# Reshaping a minibinder for glutathione S-transferase

The target is a glutathione S-transferase from Hyphomicrobiales.

Target sequence: MFKLLGRTTSINVRKVLWALDELNMAYEREDWGLPIRDPKTPEFKALNPNAQVPVLIEGKFVLWESNAILIYLAGREGRLLPGQLQQRALALQWLGWQAAELNPPWGYAVNALIRKTPGYDDAAKIAESMAKWGAKMEILEAHLARGEALWRGTSLPLPIFR

Starting binder: GPSPLQRFANIMFNVLEVAANGSQSETDLAIEQALSDLLALLDELREADDDDDDDDDGISPFVLMAILYDNFEQFFGDDDDDDN

Backbone model:
């Protein structure tokens, strides 16, 4: 029996809930996260030192990082991820690439435009940030176009931001 | 029509455009609409996966959904969401 700690309004909690449902896994869920229940308490930090949702609990086993949870659930059930070592490594490569290569370039634009962080007001850096993110998305799109037809589409929307 | 990634990119850039030109309340509404649009896109990807045939050596729908969820969270997630 799994227990998932996290409010359903969290995007990464929803990602794990999606996996649990696809795998037909039984679970209980506790609402954690603002405004429902503050994860910055010693009780919650004992489970996840970053005070973030989701957290998966299976008996004495406690796991945080939503993608680590996805990998664990898929591997435990032998579904949704390839079973072969090299094929699984390629899937993990893309998950790691997303965190290391896709997300960071976008940071300046998100700080400037969405979060309105003080000091993030350089128009050239905003444009560079968006262009770099777009270039990473083109890498992913080109890979998918070589693999499956359902991912093919019209050419790139990203240049229209110039 | 546009590829699933092009649709995702359009969802994300539409929010940025509203944020650059509109009020905070307009931005908040755009974020909620973008989340709704993302969830619909992911449901389409899930239903289009005919199963069993070939999850290819590339990116499966499962991996792609994780990538898109993470990228959306990077943009619009709250402080108590984990970051990937």
């Amino acid at each position: 029996m799994f227990k998932l700690l996290g409010r359903t309004t969290s995007i990464n909690v929803r990602k794990v809930l999606w996996a649990l449902d696809e795998l037909n896994m039984a679970y209980e869920r506790e609402d954690w996260g603002l405004p429902i229940r503050d994860p910055k308490t010693p009780e919650f930090k004992a489970l996840n030192p970053n005070a973030q949702v989701p957290v998966l609990i299976e008996g004495k086993f406690v796991l945080w990082e939503s993608n680590a949870i996805l990998i664990y659930l898929a591997g435990r059930e032998g579904r949704l991820l390839p079973g072969q070592l090299q094929q699984r490594a390629l899937a993990l490569q893309w998950l790691g690439w997303q965190a290391a290569e896709l997300n960071p370039p976008w940071g300046y634009a998100v700080n400037a435009l969405i979060r309105k962080t003080p000091g993030y007001d350089d128009a050239a850096k905003i444009a560079e940030s968006m262009a770099k993110w777009g270039a990473k998305m083109e890498i992913l799109e080109a890979h998918l176009a070589r693999g499956e037809a359902l991912w093919r589409g019209t050419s790139l929307p990203l240049p229209i931001f110039r | 029509g546009p590829s699933p990634l092009q649709r995702f990119a359009n969802i994300m850039f539409n929010v940025l455009e509203v944020a650059a030109n509109g009020s905070q309340s307009e931005t908040d509404l755009a974020i909620e609409q973008a989340l709704s649009d993302l969830l619909a896109l992911l449901d389409e990807l899930r239903e289009a996966d005919d199963d069993d045939d070939d999850d290819d050596d590339g990116i499966s729908p499962f991996v792609l959904m994780a990538i898109l969820y993470d990228n959306f969270e990077q943009f619009f997630g709250d402080d108590d969401d984990d970051d990937n």

All structures here were modeled rather than measured, so every effect on binding is a prediction.

## The third helix and acidic tail

Design 1 applied Q74->H + D79->H to the starting binder, the initial reference. Binder Q74 lay against target N103, and D79 grazed target Q52. Computed binding held steady, and the reference stayed. Both histidines kept much the same partners, with H74 adding a hydrogen bond to the target N103 backbone.

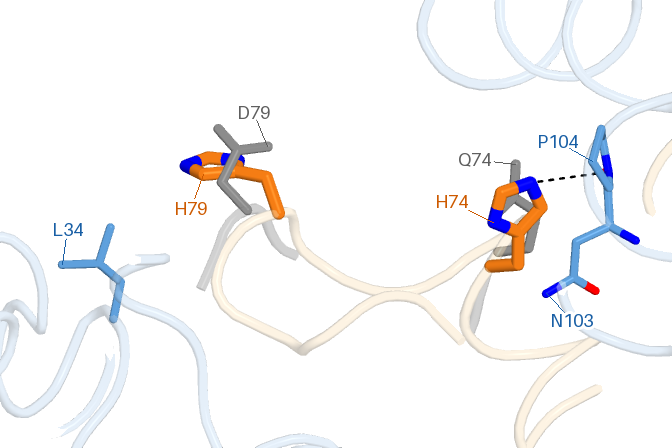
Q74->H + D79->H near target L34, N103 and P104, with old side chains gray, new ones orange and target residues blue. Only one of the repeated predictions is pictured each time, with dashes for its possible hydrogen bonds; only those that persist from model to model count as bonds in the text.

Design 2 combined A9->Y + L45->F + D82->F. Binder A9 touched target W133, L45 skimmed target W151, and D82 hydrogen-bonded to target N12, V53 and S66. The swaps were expected to reduce affinity and were dropped. Y9 and F45 rested on the same tryptophans, but F82 lost the hydrogen bonds, a likely cost of bringing a nonpolar ring to a polar site.

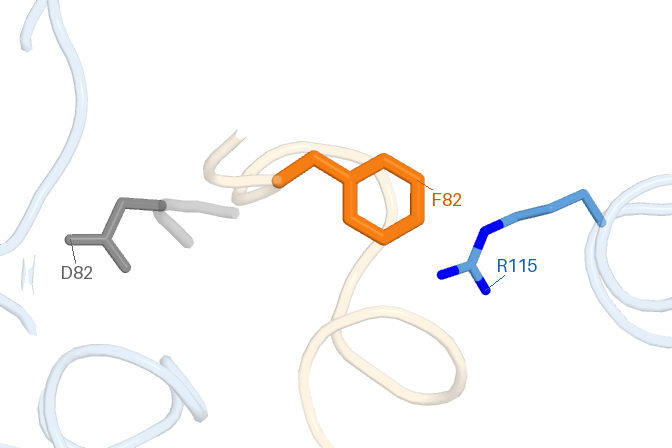
D82->F with target R115, the old binder overlaid on the new pose.

In design 3, D54->K + D70->G, binder D54 had no steady partner, while D70 formed a salt bridge with target K15 and contacted target N67 and Q98. Computed binding went up, making this the reference. K54 remained free, G70 made only faint contact, and binder E32 gained a salt bridge to target R14. Removing a confined carboxylate may have outweighed its bonds, although neither swap was tested alone.

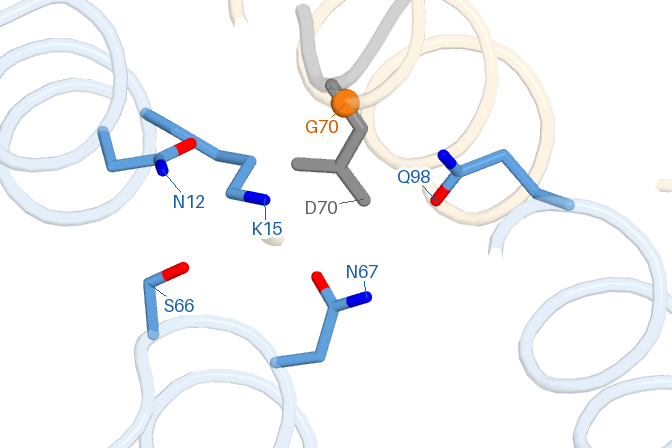
D70->G among target N12, K15, S66, N67 and Q98.

Design 4 tried D49->E + N71->T. Binder D49 sat near the like charge of target E148, and N71 touched target L102 and hydrogen-bonded to target N103 and W133. With no change in affinity expected, the reference stood. E49 left the repulsive pairing, while T71 kept only nonpolar contact with target W133. Either the effects offset each other or both were small.

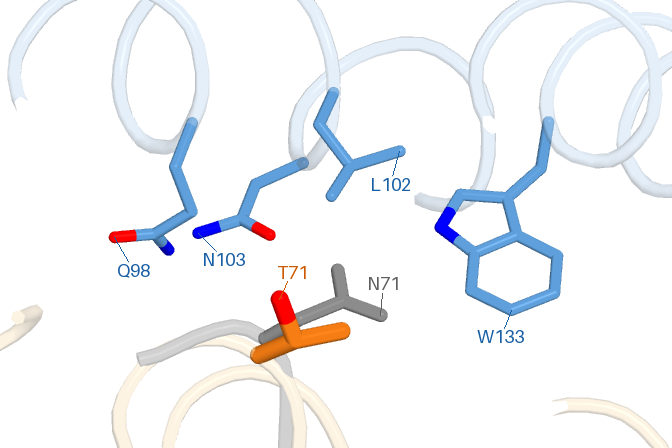
N71->T beside target Q98, L102, N103 and W133.

## Aromatic contacts along the helices

Design 5 introduced R46->A + F62->K + F75->W. Binder R46 lay on target W18 and paired with target E22. F62 nestled among target W18, L70, A74, L80 and L81, and F75 touched target W106 and V110. Computed binding went down, so none was kept. Although W75 also reached target W133, A46 lost its partners, and K62 retained only target L80 while approaching positively charged target R79. Losing a salt bridge and charging a hydrophobic pocket were both plausible causes.

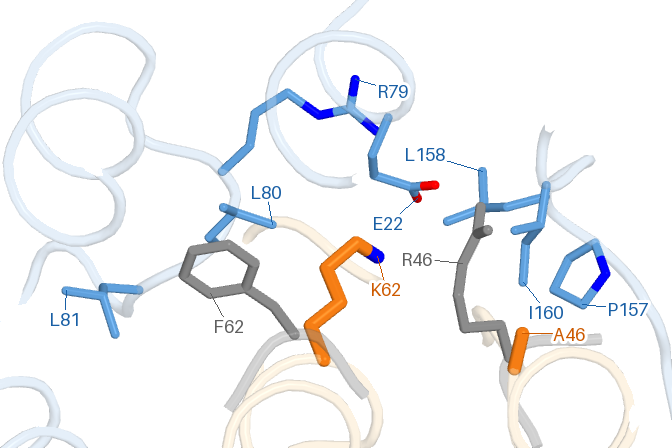
F62->K + R46->A with target E22, R79, L80, L81 and nearby residues.

Design 6, K54->E + F75->L, altered the unengaged binder K54 and the ring touching target W106 and V110. Expected affinity was about the same, and the reference remained. E54 found no partner, and L75 only brushed the patch. Neither the charge at 54 nor the ring at 75 appeared decisive.

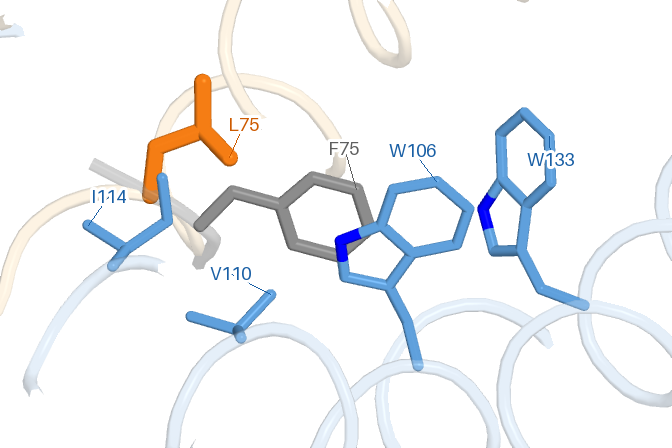
F75->L near target W106, V110, I114 and W133.

Design 7 brought together F13->Y + D57->G + Q74->P. Binder F13 touched target M130 and I160, D57 grazed target G147, and Q74 met target N103. This combination was expected to enhance affinity and became the reference. Y13 lay against target F161, the G57 backbone hydrogen-bonded to target W94, and P74 stayed beside target N103. Glycine's flexibility may have let the loop settle closer, but no swap could be credited separately.

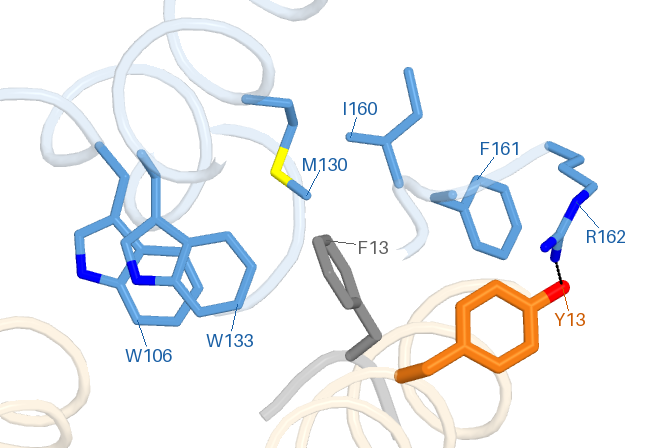
F13->Y among target W106, M130, W133, I160, F161 and R162.

Design 8 tested I59->M + N71->T + F75->L. Binder I59 contacted target W94, H143 and L144. N71 had its hydrogen bonds to target N103 and W133, and F75 spanned target W106, V110 and I114. Computed binding hardly moved, and the swaps were set aside. M59 additionally reached target L140, T71 hydrogen-bonded to target Q98 instead, and L75 kept only target I114. The new contacts may have balanced the lost ones.

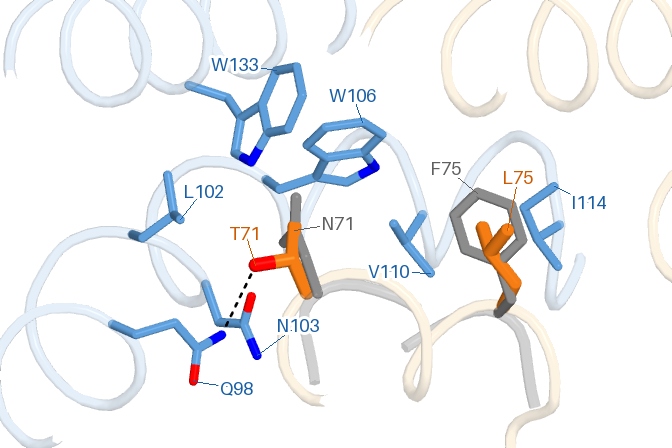
N71->T + F75->L with target Q98, L102, N103, W106, V110, I114 and W133.

## The connecting loop and the ends of the helices

In design 9, P4->A + D56->G, binder P4 rested on target L150 and W151, and the D56 backbone hydrogen-bonded to target H143. Computed binding fell, leaving the reference in place. A4 only skimmed target W151, G56 lost steady contact, and binder L45, A48 and P61 also disengaged from the L150 and W151 patch. The smaller side chains probably loosened this edge of the interface.

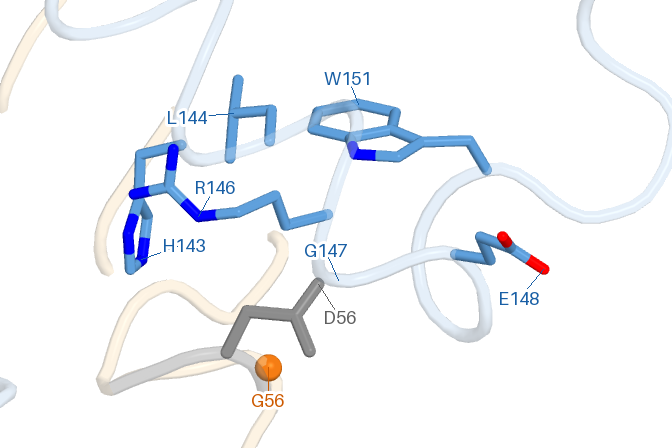
D56->G beside target H143, L144, R146, G147, E148 and W151.

Design 10 carried E73->F + D79->S. Binder E73 lay against target I11, and D79 brushed target Q52. The pair was expected to reduce affinity and was discarded. F73 still met target I11, and S79 remained peripheral. These local contacts did not explain the decline, though several binder contacts with target L150 disappeared elsewhere.

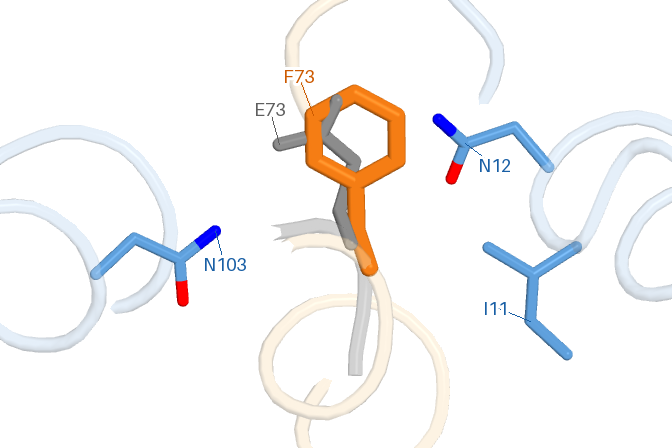
E73->F near target I11, N12 and N103.

Design 11 made the swaps Q24->S + D56->L. Binder Q24 grazed target I114, while D56 held target H143 through its backbone. No real shift in affinity was expected, so the reference was retained. S24 lost contact, whereas L56 kept the backbone bond and spread over target L144, G147, E148 and W151. The site evidently accommodated a hydrophobic side chain, but added contact did not ensure a gain.

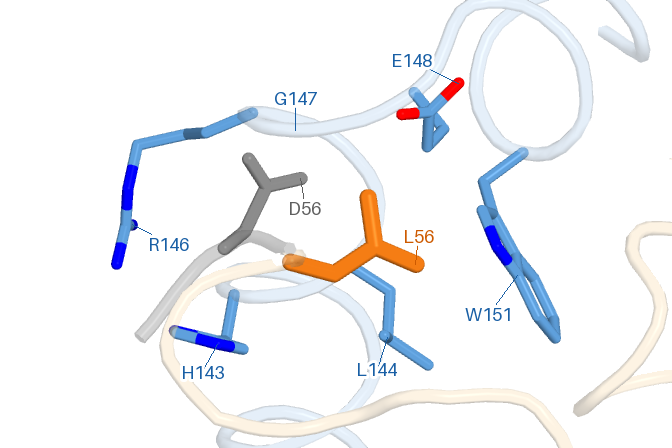
D56->L against target H143, L144, R146, G147, E148 and W151.

## Around target W133 and the tail site

Design 12 was N71->V + D80->S. Binder N71 bridged target N103 and W133, while D80 formed a salt bridge with target R7 and hydrogen-bonded to the target L34 and V53 backbones. Computed binding stayed level, and neither swap was adopted. V71 sat against target W106 and W133 without hydrogen bonds, and S80 lost its anchors. Binder D81 took up a salt bridge with target R7, suggesting that neighboring acids could substitute for each other.

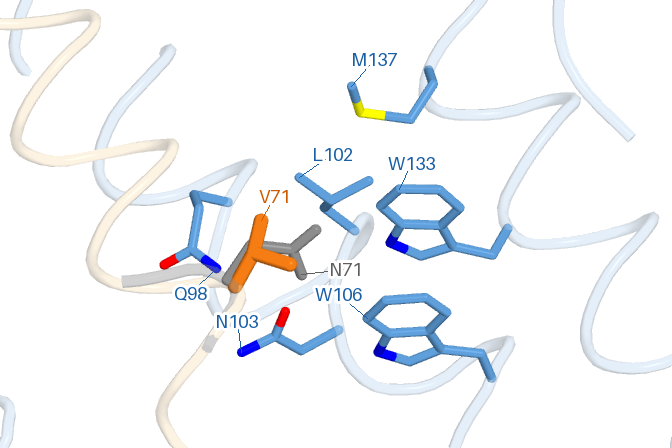
N71->V among target Q98, L102, N103, W106, W133 and M137.

Design 13 combined A34->G + N71->Q + P74->Q. Binder A34 had no steady target contact, and N71 and P74 both met target N103. Computed binding went down, and the reference held. Q71 preserved hydrogen bonds to target N103 and W133, Q74 added one to target N103, and G34 stayed unengaged. Strain from the longer residue at 71, or a helix loosened by glycine, might have been responsible, but the contacts gave no clear answer.

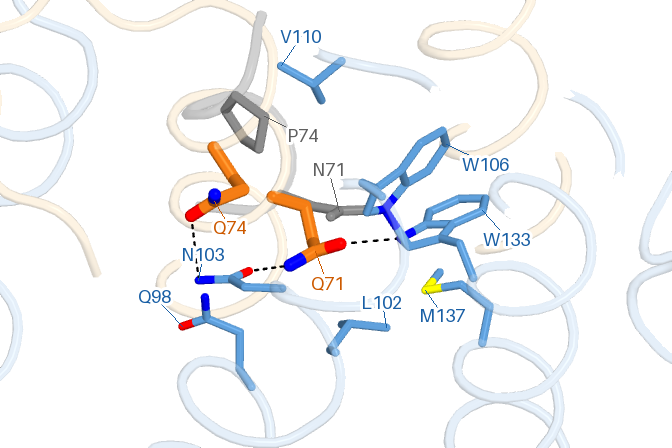
N71->Q + P74->Q with target Q98, L102, N103, W106, V110, W133 and M137.

For design 14, D53->W + M65->E, binder D53 skimmed target P82 and M65 lay on target W18. Expected affinity was essentially unchanged, and the swaps were not kept. E65 still touched target W18. W53 reached target L150 as binder P4 and L45 left it, so one contact may simply have replaced others.

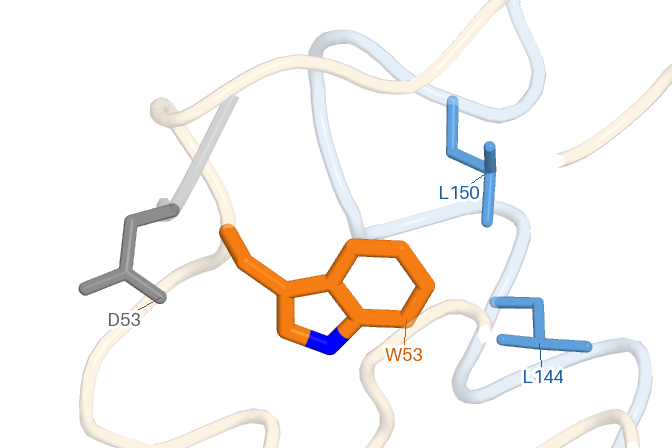
D53->W near target L144 and L150, the old binder overlaid on the new pose.

Design 15 introduced N71->Y + D80->H + N84->K. Binder N71 hydrogen-bonded to target N103 and W133, D80 paired with target R7, and N84 touched target N67. The set was expected to reduce affinity and was abandoned. Y71 pressed against target W106, W133 and M137, H80 lost the salt bridge, and the K84 backbone bonded to target S66. Binder S3 and L5 also lost contacts around target M137 to E141. Since threonine and valine had been tolerated at 71, tyrosine's bulk may have displaced the binder's first helix.

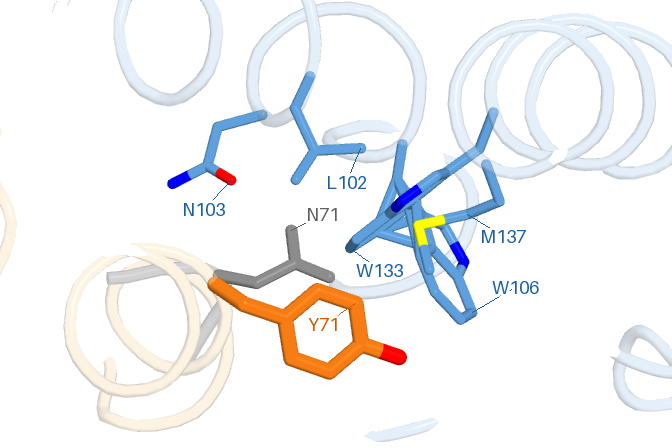
N71->Y among target L102, N103, W106, W133 and M137.

## The flanks of the interface

Design 16 tried A48->I + F75->A + D80->F. Binder A48 touched target L150, F75 covered target W106, V110 and I114, and D80 paired with target R7. Computed binding neither rose nor fell appreciably, so the reference stayed. I48 kept its partner, A75 touched target W106 and bonded through its backbone to target R115, and F80 lay on target L34. Positions 75 and 80 again seemed adaptable.

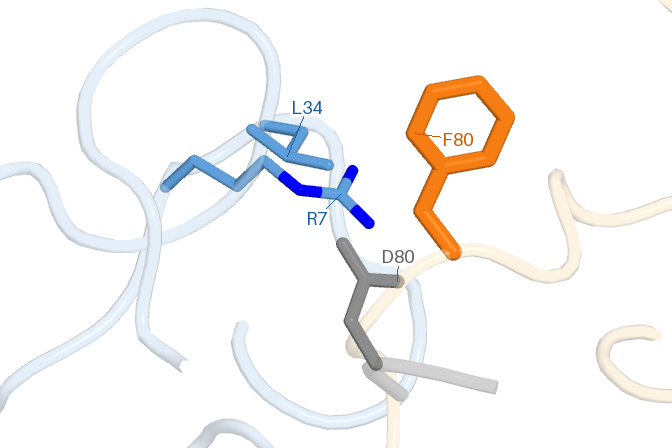
D80->F near target R7 and L34, the old binder overlaid on the new pose.

Design 17 paired L35->E + D56->I. Binder L35 grazed target I11 and R14, and D56 made its backbone bond to target H143. Computed binding went up, and both swaps were adopted. E35 formed a salt bridge with target R14, while I56 kept the backbone bond and covered target L144 and G147. Binder D83 also gained a salt bridge to target K15. Because leucine at 56 had brought no gain, the new charge pairs or isoleucine's particular shape may have mattered more than hydrophobicity alone.

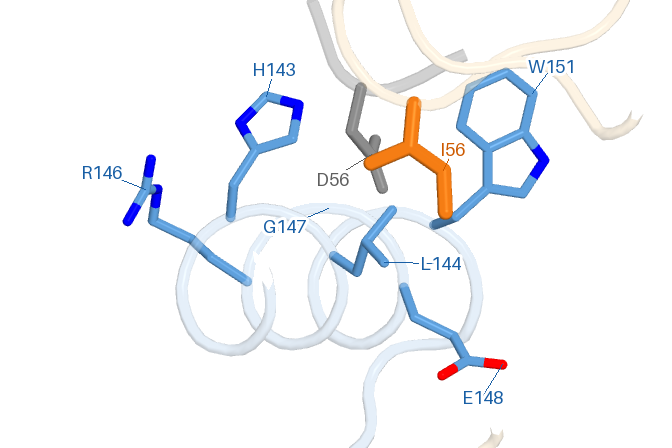
D56->I beside target H143, L144, R146, G147, E148 and W151.

## What the target favors

Design 17 was the best overall, carrying F13->Y + L35->E + D54->K + D56->I + D57->G + D70->G + Q74->P. Its interface was modeled with confidence, and its computed binding was far better than that of the starting binder.

Final binder: GPSPLQRFANIMYNVLEVAANGSQSETDLAIEQAESDLLALLDELREADDDDDKDIGGISPFVLMAILYGNFEPFFGDDDDDDN

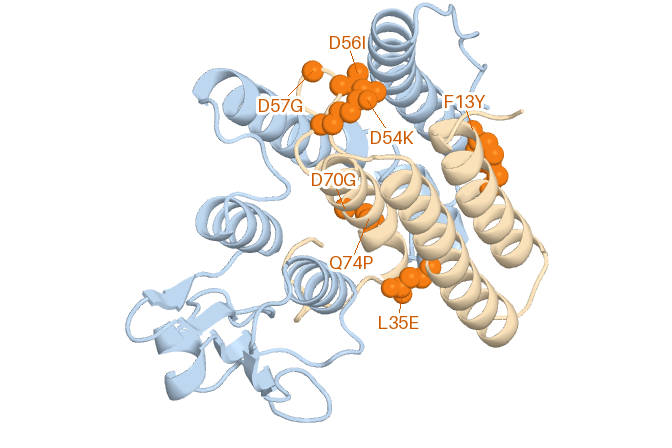
The final complex, with the target pale blue, the binder pale orange and side chains that differ from the start as orange spheres.

The predictions favored a hydrophobic core. Binder F62 filled the pocket by target W18 and L80, while I56 and I59 covered target L144. Binder L5 and F8, never swapped, lay on target M137, and the aromatic Y13 met target M130 and W133. Glycines at binder 57 and 70 offered backbone hydrogen bonds to target W94, Q98 and N103, and position 71 suited a compact residue such as asparagine, threonine or valine.

Around this core, the models favored complementary charges: binder E35 with target R14, binder R46 with target E22, and an acidic tail facing target R7 and K15, with binder D82 hydrogen-bonded to target N12 and S66. Binder positions 54, 75 and 80 were more forgiving. Although each was tested only alongside other swaps, the predictions argued against a positive charge at binder 62, an aromatic ring at 82 or 73, larger residues at 71, and trimming the side chains at 4, 46 or 56.